# A nanobody against a DUF3572 family protein

The target is a DUF3572 family protein from Hyphomicrobiales, possibly a single domain of it. The site is a largely helical surface with adjoining loops, and the binder is a 124-residue nanobody.

Target sequence: MPIKERPAERARADDIALQALTFLAGDAERIAGFLEATGLDPSGLRDAVKRADFGAGVLAYLLSDEPLLLVFCAHASVEPATVSRAHDLLSPPVDPDSVVRRAH

Starting nanobody: EVQLVESGGGLVQPGGSLRLSCAASGRSPGVLTMGWYRQAPGKGRELVAGIKTLSGKTGYADSVKGRFTISRDNAKNTLYLQMNSLRPEDTAVYYCAFSRTPSPRPPVSDVDYWGQGTLVTVSS

Predicted structure:
């Protein structure tokens, strides 16, 4: 049972999300669009980056805007499917059984 | 493909309360806004309440402000609508909806995933 594979996949997904945030923050129009779309202000962004679900939110934003997603993919040398998988890995589970186990 | 299943609808007297739930199963990549819409008999579908997934900011139709509360359980990816002080004009089929648009009030044409609907009837 290679539990080690999940931490490595999660670490890669976290890295992709960090690259996505860096990509957005490197351009004034890109970061402004992200803040507007998500409803975060700059101080809210500082707090939000500390949350476990923030990376999934950054990737969800890119996945909602295909032209921007493709620019990011070219920048990061990744495929759109890789971004989609990273988003899935960082997202909270939707399976009620998974949530129940977490609640104990 | 995500499937959205609403529950909690029913018959209630004016002034009563209901709580709607929307259970999501499957994958919904790129969703930025979740919401409740309703359609009364013979009318178009209209936004009732929306919530942005990352910030948690909410918006309401004027007709329901102060009476309805949208909320979300991030751990379960479940969407709720608490409906208080119900009136006969609230009678409608209520739909859960997920949208990839960044708009806080997505028009119906911008909704990406719809639930099947749950009937709410407010009648003496």
């Amino acid at each position: 049972m290679p539990i080690k594979e999940r931490p490595a996949e999660r670490a890669r997904a976290d890295d992709i999300a960090l690259q996505a945030l860096t990509f957005l923050a490197g351009d004034a129009e890109r970061i402004a669009g992200f803040l507007e779309a998500t409803g975060l202000d700059p101080s809210g962004l500082r707090d939000a980056v500390k949350r476990a679900d923030f990376g999934a939110g950054v990737l969800a934003y890119l996945l909602s805007d295909e032209p921007l997603l493709l620019v990011f993919c070219a920048h990061a040398s990744v495929e759109p499917a890789t971004v989609s998988r990273a988003h899935d890995l960082l997202s909270p589970p939707v399976d009620p059984d998974s949530v129940v186990r977490r609640a104990h | 493909e995500v499937q959205l299943v609403e529950s909690g609808g029913g018959l209630v007297q004016p002034g009563g309360s209901l709580r709607l739930s929307c259970a999501a199963s499957g994958r919904s990549p790129g969703v930025l806004t979740m919401g409740w819409y309703r359609q009364a008999p013979g009318k178009g579908r209209e936004l009732v309440a929306g919530i942005k997934t990352l910030s948690g900011k909410t918006g309401y139709a004027d007709s329901v402000k102060g009476r309805f509360t949208i909320s979300r359980d991030n751990a379960k990816n479940t969407l709720y609508l608490q409906m208080n002080s119900l009136r006969p004009e609230d009678t409608a089929v209520y739909y859960c909806a997920f949208s990839r648009t960044p708009s806080p009030r997505p028009p119906v044409s911008d909704v990406d995933y719809w639930g099947q609907g749950t009937l709410v009837t407010v009648s003496s």

All structures and binding effects here come from computation, not measurement. Residues are numbered sequentially along each chain, not by an antibody scheme. Each trial makes one substitution in the working design, the best nanobody so far, and is compared with it.

## The CDR1 and CDR2 loops

Trial 1 is P29E in CDR1, where the proline grazes the target's L63, S84 and H87. If we introduce it, what we see is looser predicted binding. No reliable pose emerges. So light a contact explains little, though proline may help hold the loop's shape.

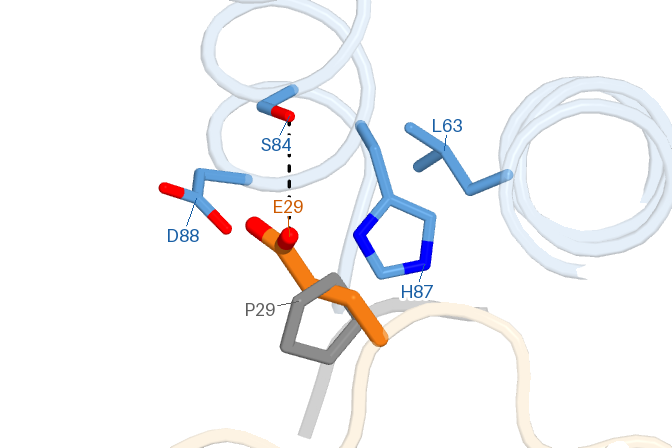
P29E near the target's L63, S84, H87 and D88, with the old side chain gray, the new one orange and target residues blue. Here and below, any dashes link polar atoms that lie close in one sampled model; the text counts only contacts that most of the models share.

Trial 2 is L54D in CDR2. The leucine nestles among the target's F34, T38, L40, F54 and G57. The L54D variant loses predicted affinity, and its placement is uncertain. Burying a carboxylate in this mostly hydrophobic pocket probably costs too much.

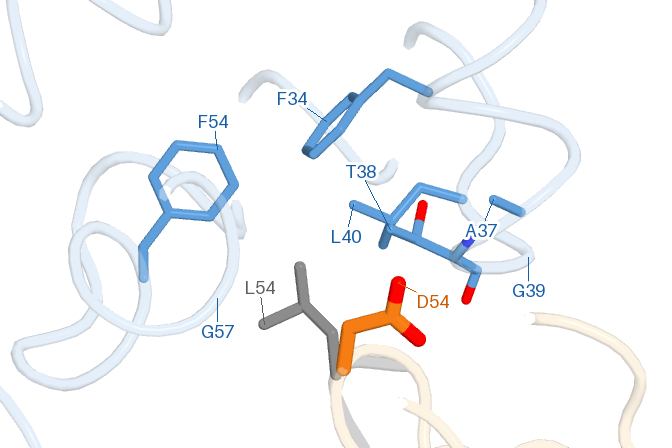
L54D overlaid on the earlier pose, with the target's F34, T38, L40, F54 and G57.

Trial 3 is S55Y. The serine hydrogen-bonds to the backbone of the target's T38 and rests against G39 and L40. According to the structural model, S55Y decreases binding. The pose becomes unreliable, perhaps because tyrosine cannot fit where serine's short hydroxyl reaches the backbone.

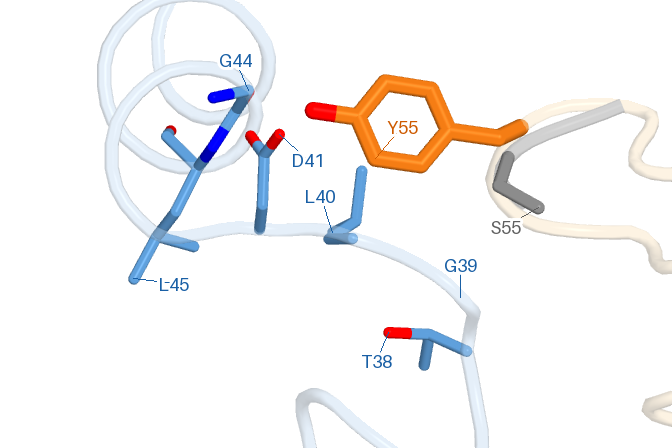
S55Y overlaid on the earlier pose, beside the target's T38, G39 and L40.

Trial 4 is G30D in CDR1, where the glycine only brushes the target's A60, L63 and S64. With this substitution, we see looser predicted binding and no dependable pose. A short, charged side chain may be poorly solvated against A60 and L63.

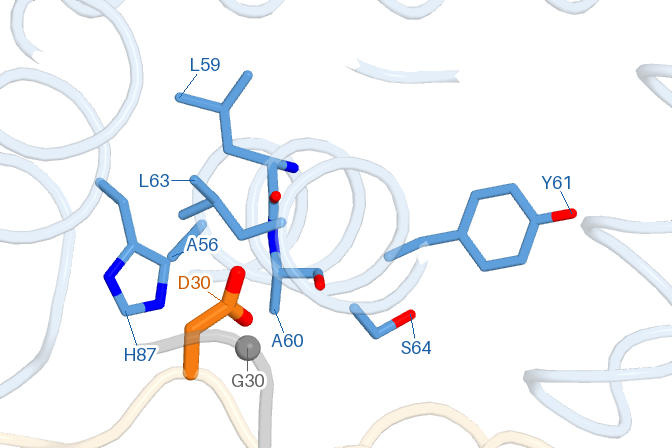
G30D overlaid on the earlier pose, near the target's A60, L63, S64 and H87.

## Around the rim of the pocket

Trial 5 is K52L in CDR2. The lysine hydrogen-bonds to the backbone of the target's A37. The K52L variant gains predicted affinity and becomes the working design. Leucine gives up that bond and makes only glancing contact with the target's A37, T38 and G39. The contacts do not explain the gain, though removing a partly buried charge could contribute.

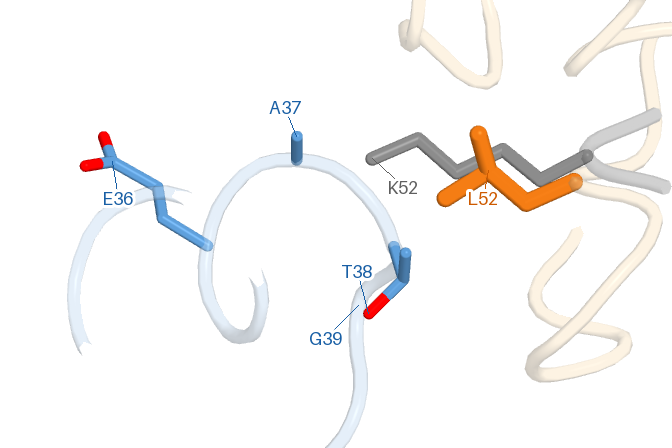
K52L beside the target's E36, A37, T38 and G39.

Trial 6 is G30R, replacing the glycine that skims the target's A60, L63 and S64. According to the model, G30R leaves binding about the same, so it is not kept. Arginine lies against the target's L63 and H87, and the pose shifts. The binder's T53 backbone gains a hydrogen bond to the target's R51, and the binder's R72 gains a salt bridge to the target's D53. Meanwhile the binder's L32 and L54 lose contact with the target's S64 and L40, respectively. The gains and losses plausibly cancel.

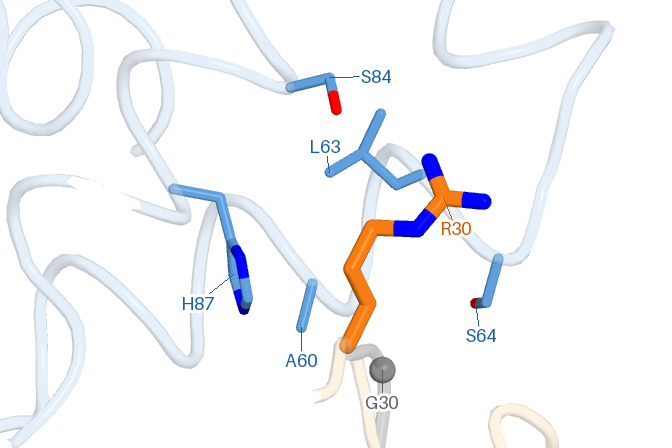
G30R with the target's A60, L63, S64, S84 and H87.

Trial 7 is P102L in CDR3, where the proline sits against the target's A37. If we introduce it, predicted binding is much looser. The model cannot place the nanobody with confidence. Proline probably supplies a compact contact and a backbone constraint that leucine cannot reproduce.

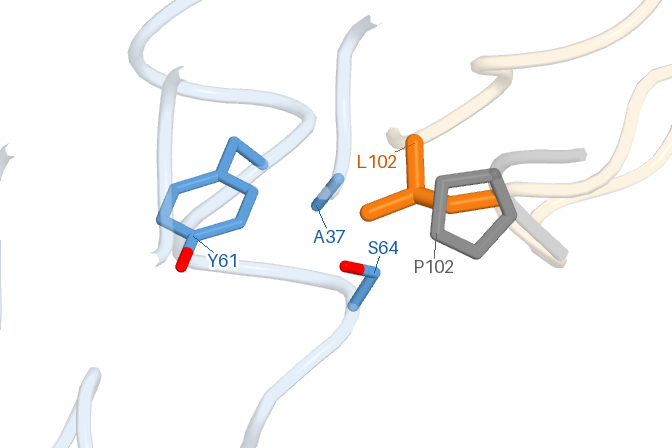
P102L near the target's A37, Y61 and S64.

Trial 8 is T53I in CDR2, where the threonine is only just in reach of the target's R51. The T53I variant gains predicted affinity and is carried forward alongside K52L. The backbone of the binder's I53 now hydrogen-bonds to the target's R51, and framework residue R72 forms a salt bridge with the target's D53. Neither interaction uses the isoleucine side chain, so it likely acts indirectly, by adjusting how the loop sits.

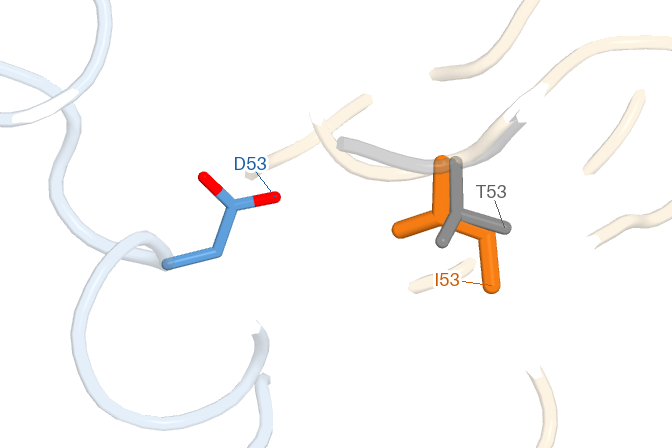
T53I with the target's D53.

## The surface around the target's T38

Trial 9 is L32F in CDR1. In the working design, this leucine lies against the target's A60, Y61 and S64. According to the structural model, L32F sharply decreases binding. No trustworthy pose is found, suggesting that a rigid ring is too bulky for this stretch of helix.

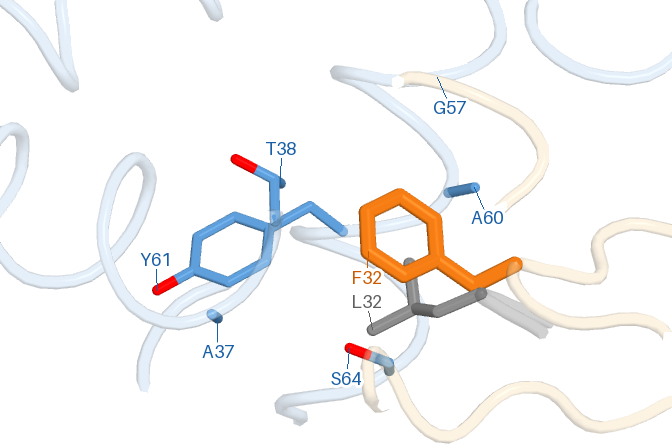
L32F among the target's A37, T38, G57, A60, Y61 and S64.

Trial 10 is L54F. The binder's leucine fills the pocket of the target's F34, T38, L40, F54 and G57, and its backbone now hydrogen-bonds to the target's R51. With phenylalanine there, we see much looser predicted binding and no settled pose. Hydrophobicity alone appears insufficient, and the pocket may lack room for a ring.

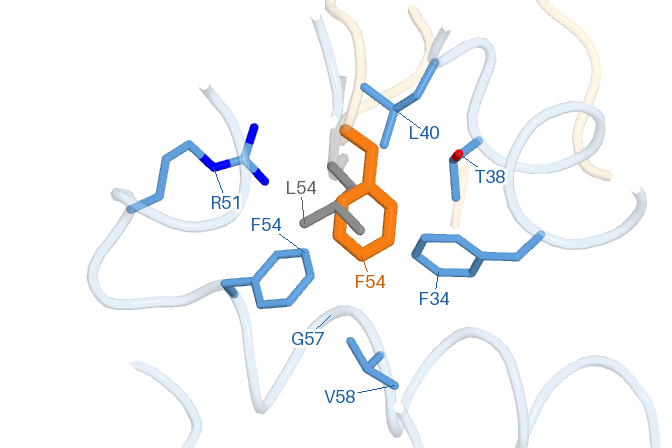
L54F with the target's F34, T38, L40, R51, F54, G57 and V58.

Trial 11 is L52V, replacing the leucine that lightly touches the target's A37, T38 and G39. The L52V variant loses much of its predicted affinity and has no reliable pose. Such faint contacts do not account for so large a drop. Valine's shorter, beta-branched side chain may support CDR2 differently.

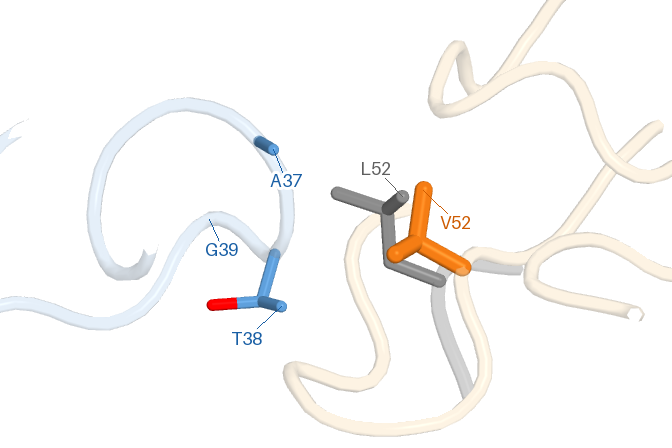
L52V beside the target's A37, T38 and G39.

Trial 12 is L52H, at the same leucine bordering the target's A37, T38 and G39. According to the model, L52H greatly decreases binding, leaving the placement uncertain. Both leucine and the original lysine are flexible and unbranched at the beta carbon, so this position may need a reach and shape that neither valine nor a flat imidazole offers.

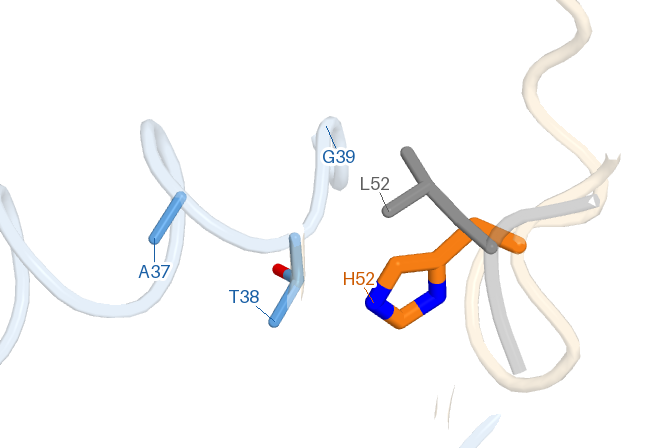
L52H beside the target's A37, T38 and G39.

Trial 13 is S55T. The serine still bonds to the target's T38 backbone and touches G39 and L40. If we introduce threonine, predicted binding becomes far looser, with no convincing pose. Threonine retains a hydroxyl, so its extra methyl group may crowd the target's loop or strain the turn in CDR2.

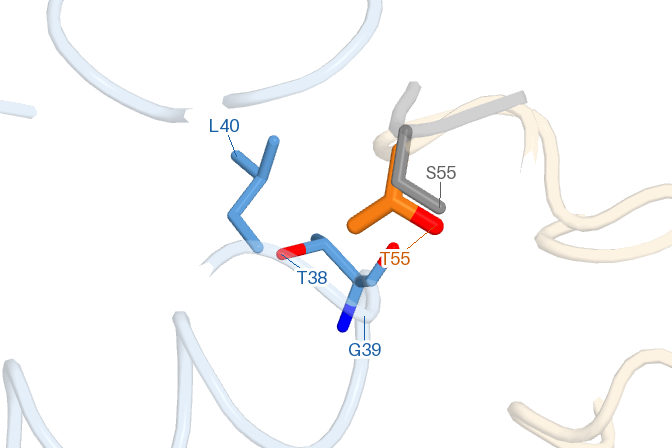
S55T overlaid on the earlier pose, with the target's T38, G39 and L40.

## The helix at the target's A60 and the CDR2 contacts

Trial 14 is G30A, at the glycine that barely reaches the target's A60, L63 and S64. The G30A variant gains predicted affinity and joins K52L and T53I in the working design. Alanine packs against the target's A60, L63 and H87, although the binder's R27 loses a hydrogen bond to the target's S84. A methyl group seems to fill the gap without aspartate's charge or the shift that accompanies arginine.

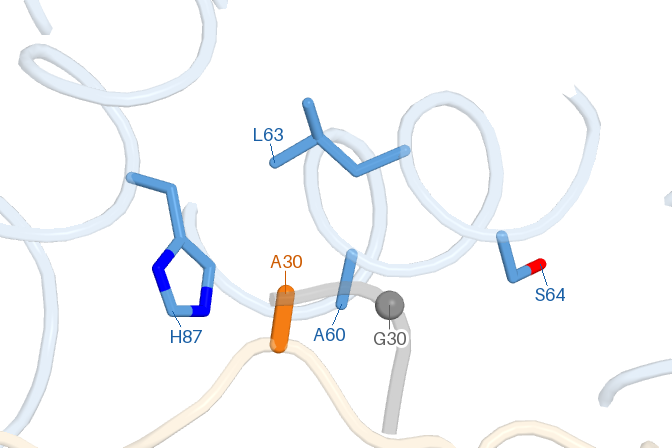
G30A with the target's A60, L63, S64 and H87.

Trial 15 is S55R, again replacing the serine that bonds to the target's T38 backbone beside G39 and L40. According to the structural model, S55R strongly decreases binding. No credible pose results. Aromatic, branched and long charged replacements all fare poorly here, which points to a tight limit on size.

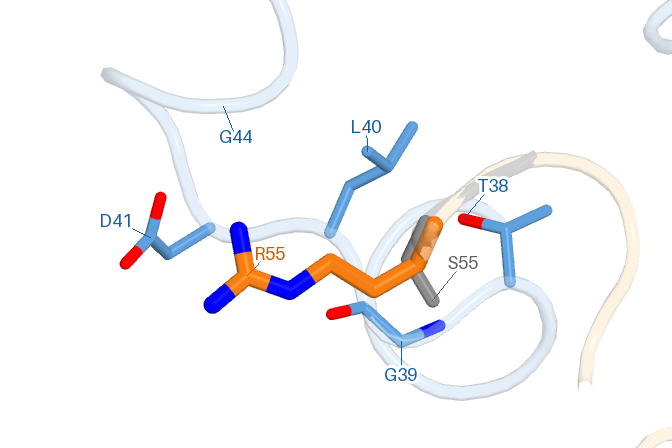
S55R near the target's T38, G39, L40, D41 and G44.

Trial 16 is L54I. The binder's leucine contacts the target's F34, T38, L40, F54 and G57, with a backbone hydrogen bond to R51. If we introduce isoleucine, we see looser predicted binding. It keeps all those contacts, but the neighboring I53 loses its own backbone bond to the target's R51. Moving the branch nearer the backbone probably nudges the loop out of position.

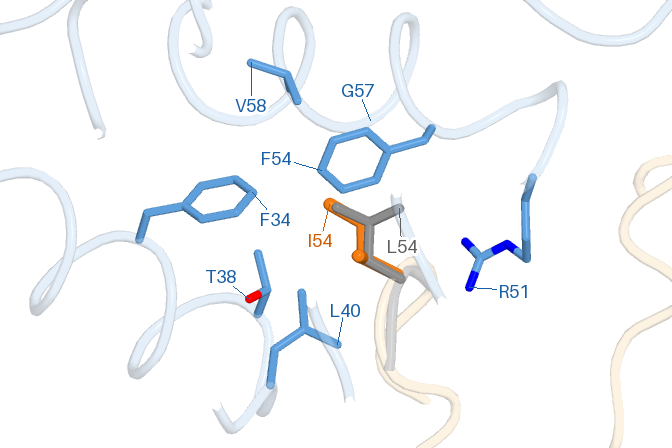
L54I with the target's F34, T38, L40, R51, F54, G57 and V58.

## The whole interface

The best design is K52L+T53I+G30A. It is predicted to bind far better than the starting nanobody, and its interface is modelled with confidence.

Final nanobody: EVQLVESGGGLVQPGGSLRLSCAASGRSPAVLTMGWYRQAPGKGRELVAGILILSGKTGYADSVKGRFTISRDNAKNTLYLQMNSLRPEDTAVYYCAFSRTPSPRPPVSDVDYWGQGTLVTVSS

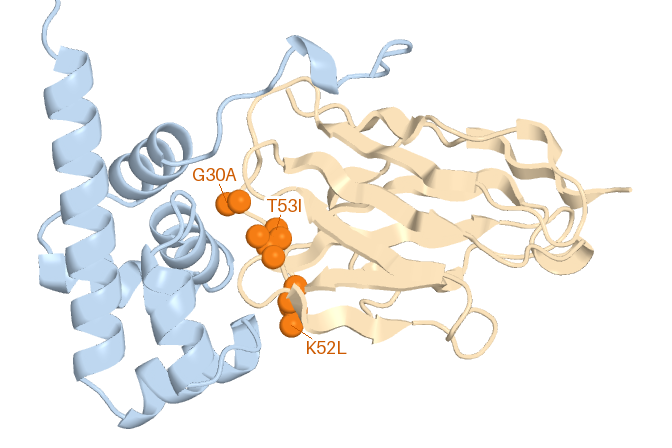
The final complex, with the target pale blue, the binder pale orange and the side chains that differ from the start as orange spheres.

The predictions favor an interface built around CDR2. The binder's position 54 needs leucine for the pocket formed by the target's F34, T38, L40, F54 and G57, and position 55 needs serine to reach the target's T38 backbone. Leucine is the best residue tried at binder position 52. Isoleucine at 53 comes with a backbone bond to the target's R51 and a salt bridge from the binder's R72 to the target's D53, although R72 also sits near the like charge of R51.

In CDR1, the predictions favor alanine at 30 and leucine at 32 against the target's helix from A60 to S64. They also favor keeping the binder's prolines at 29 and, in CDR3, at 102. The binder's V5, R27, K57 and R100 contact the target's V100, D88, G39 and S64, respectively, but their preferences are untested.

The changes to avoid, by these predictions, are acidic residues at binder positions 29, 30 and 54, aromatic rings at 32, 52, 54 and 55, and anything larger than serine at 55. Even the conservative-looking L52V, L54I and S55T lower predicted binding, so this target appears to ask for an exact side-chain shape as well as suitable chemistry.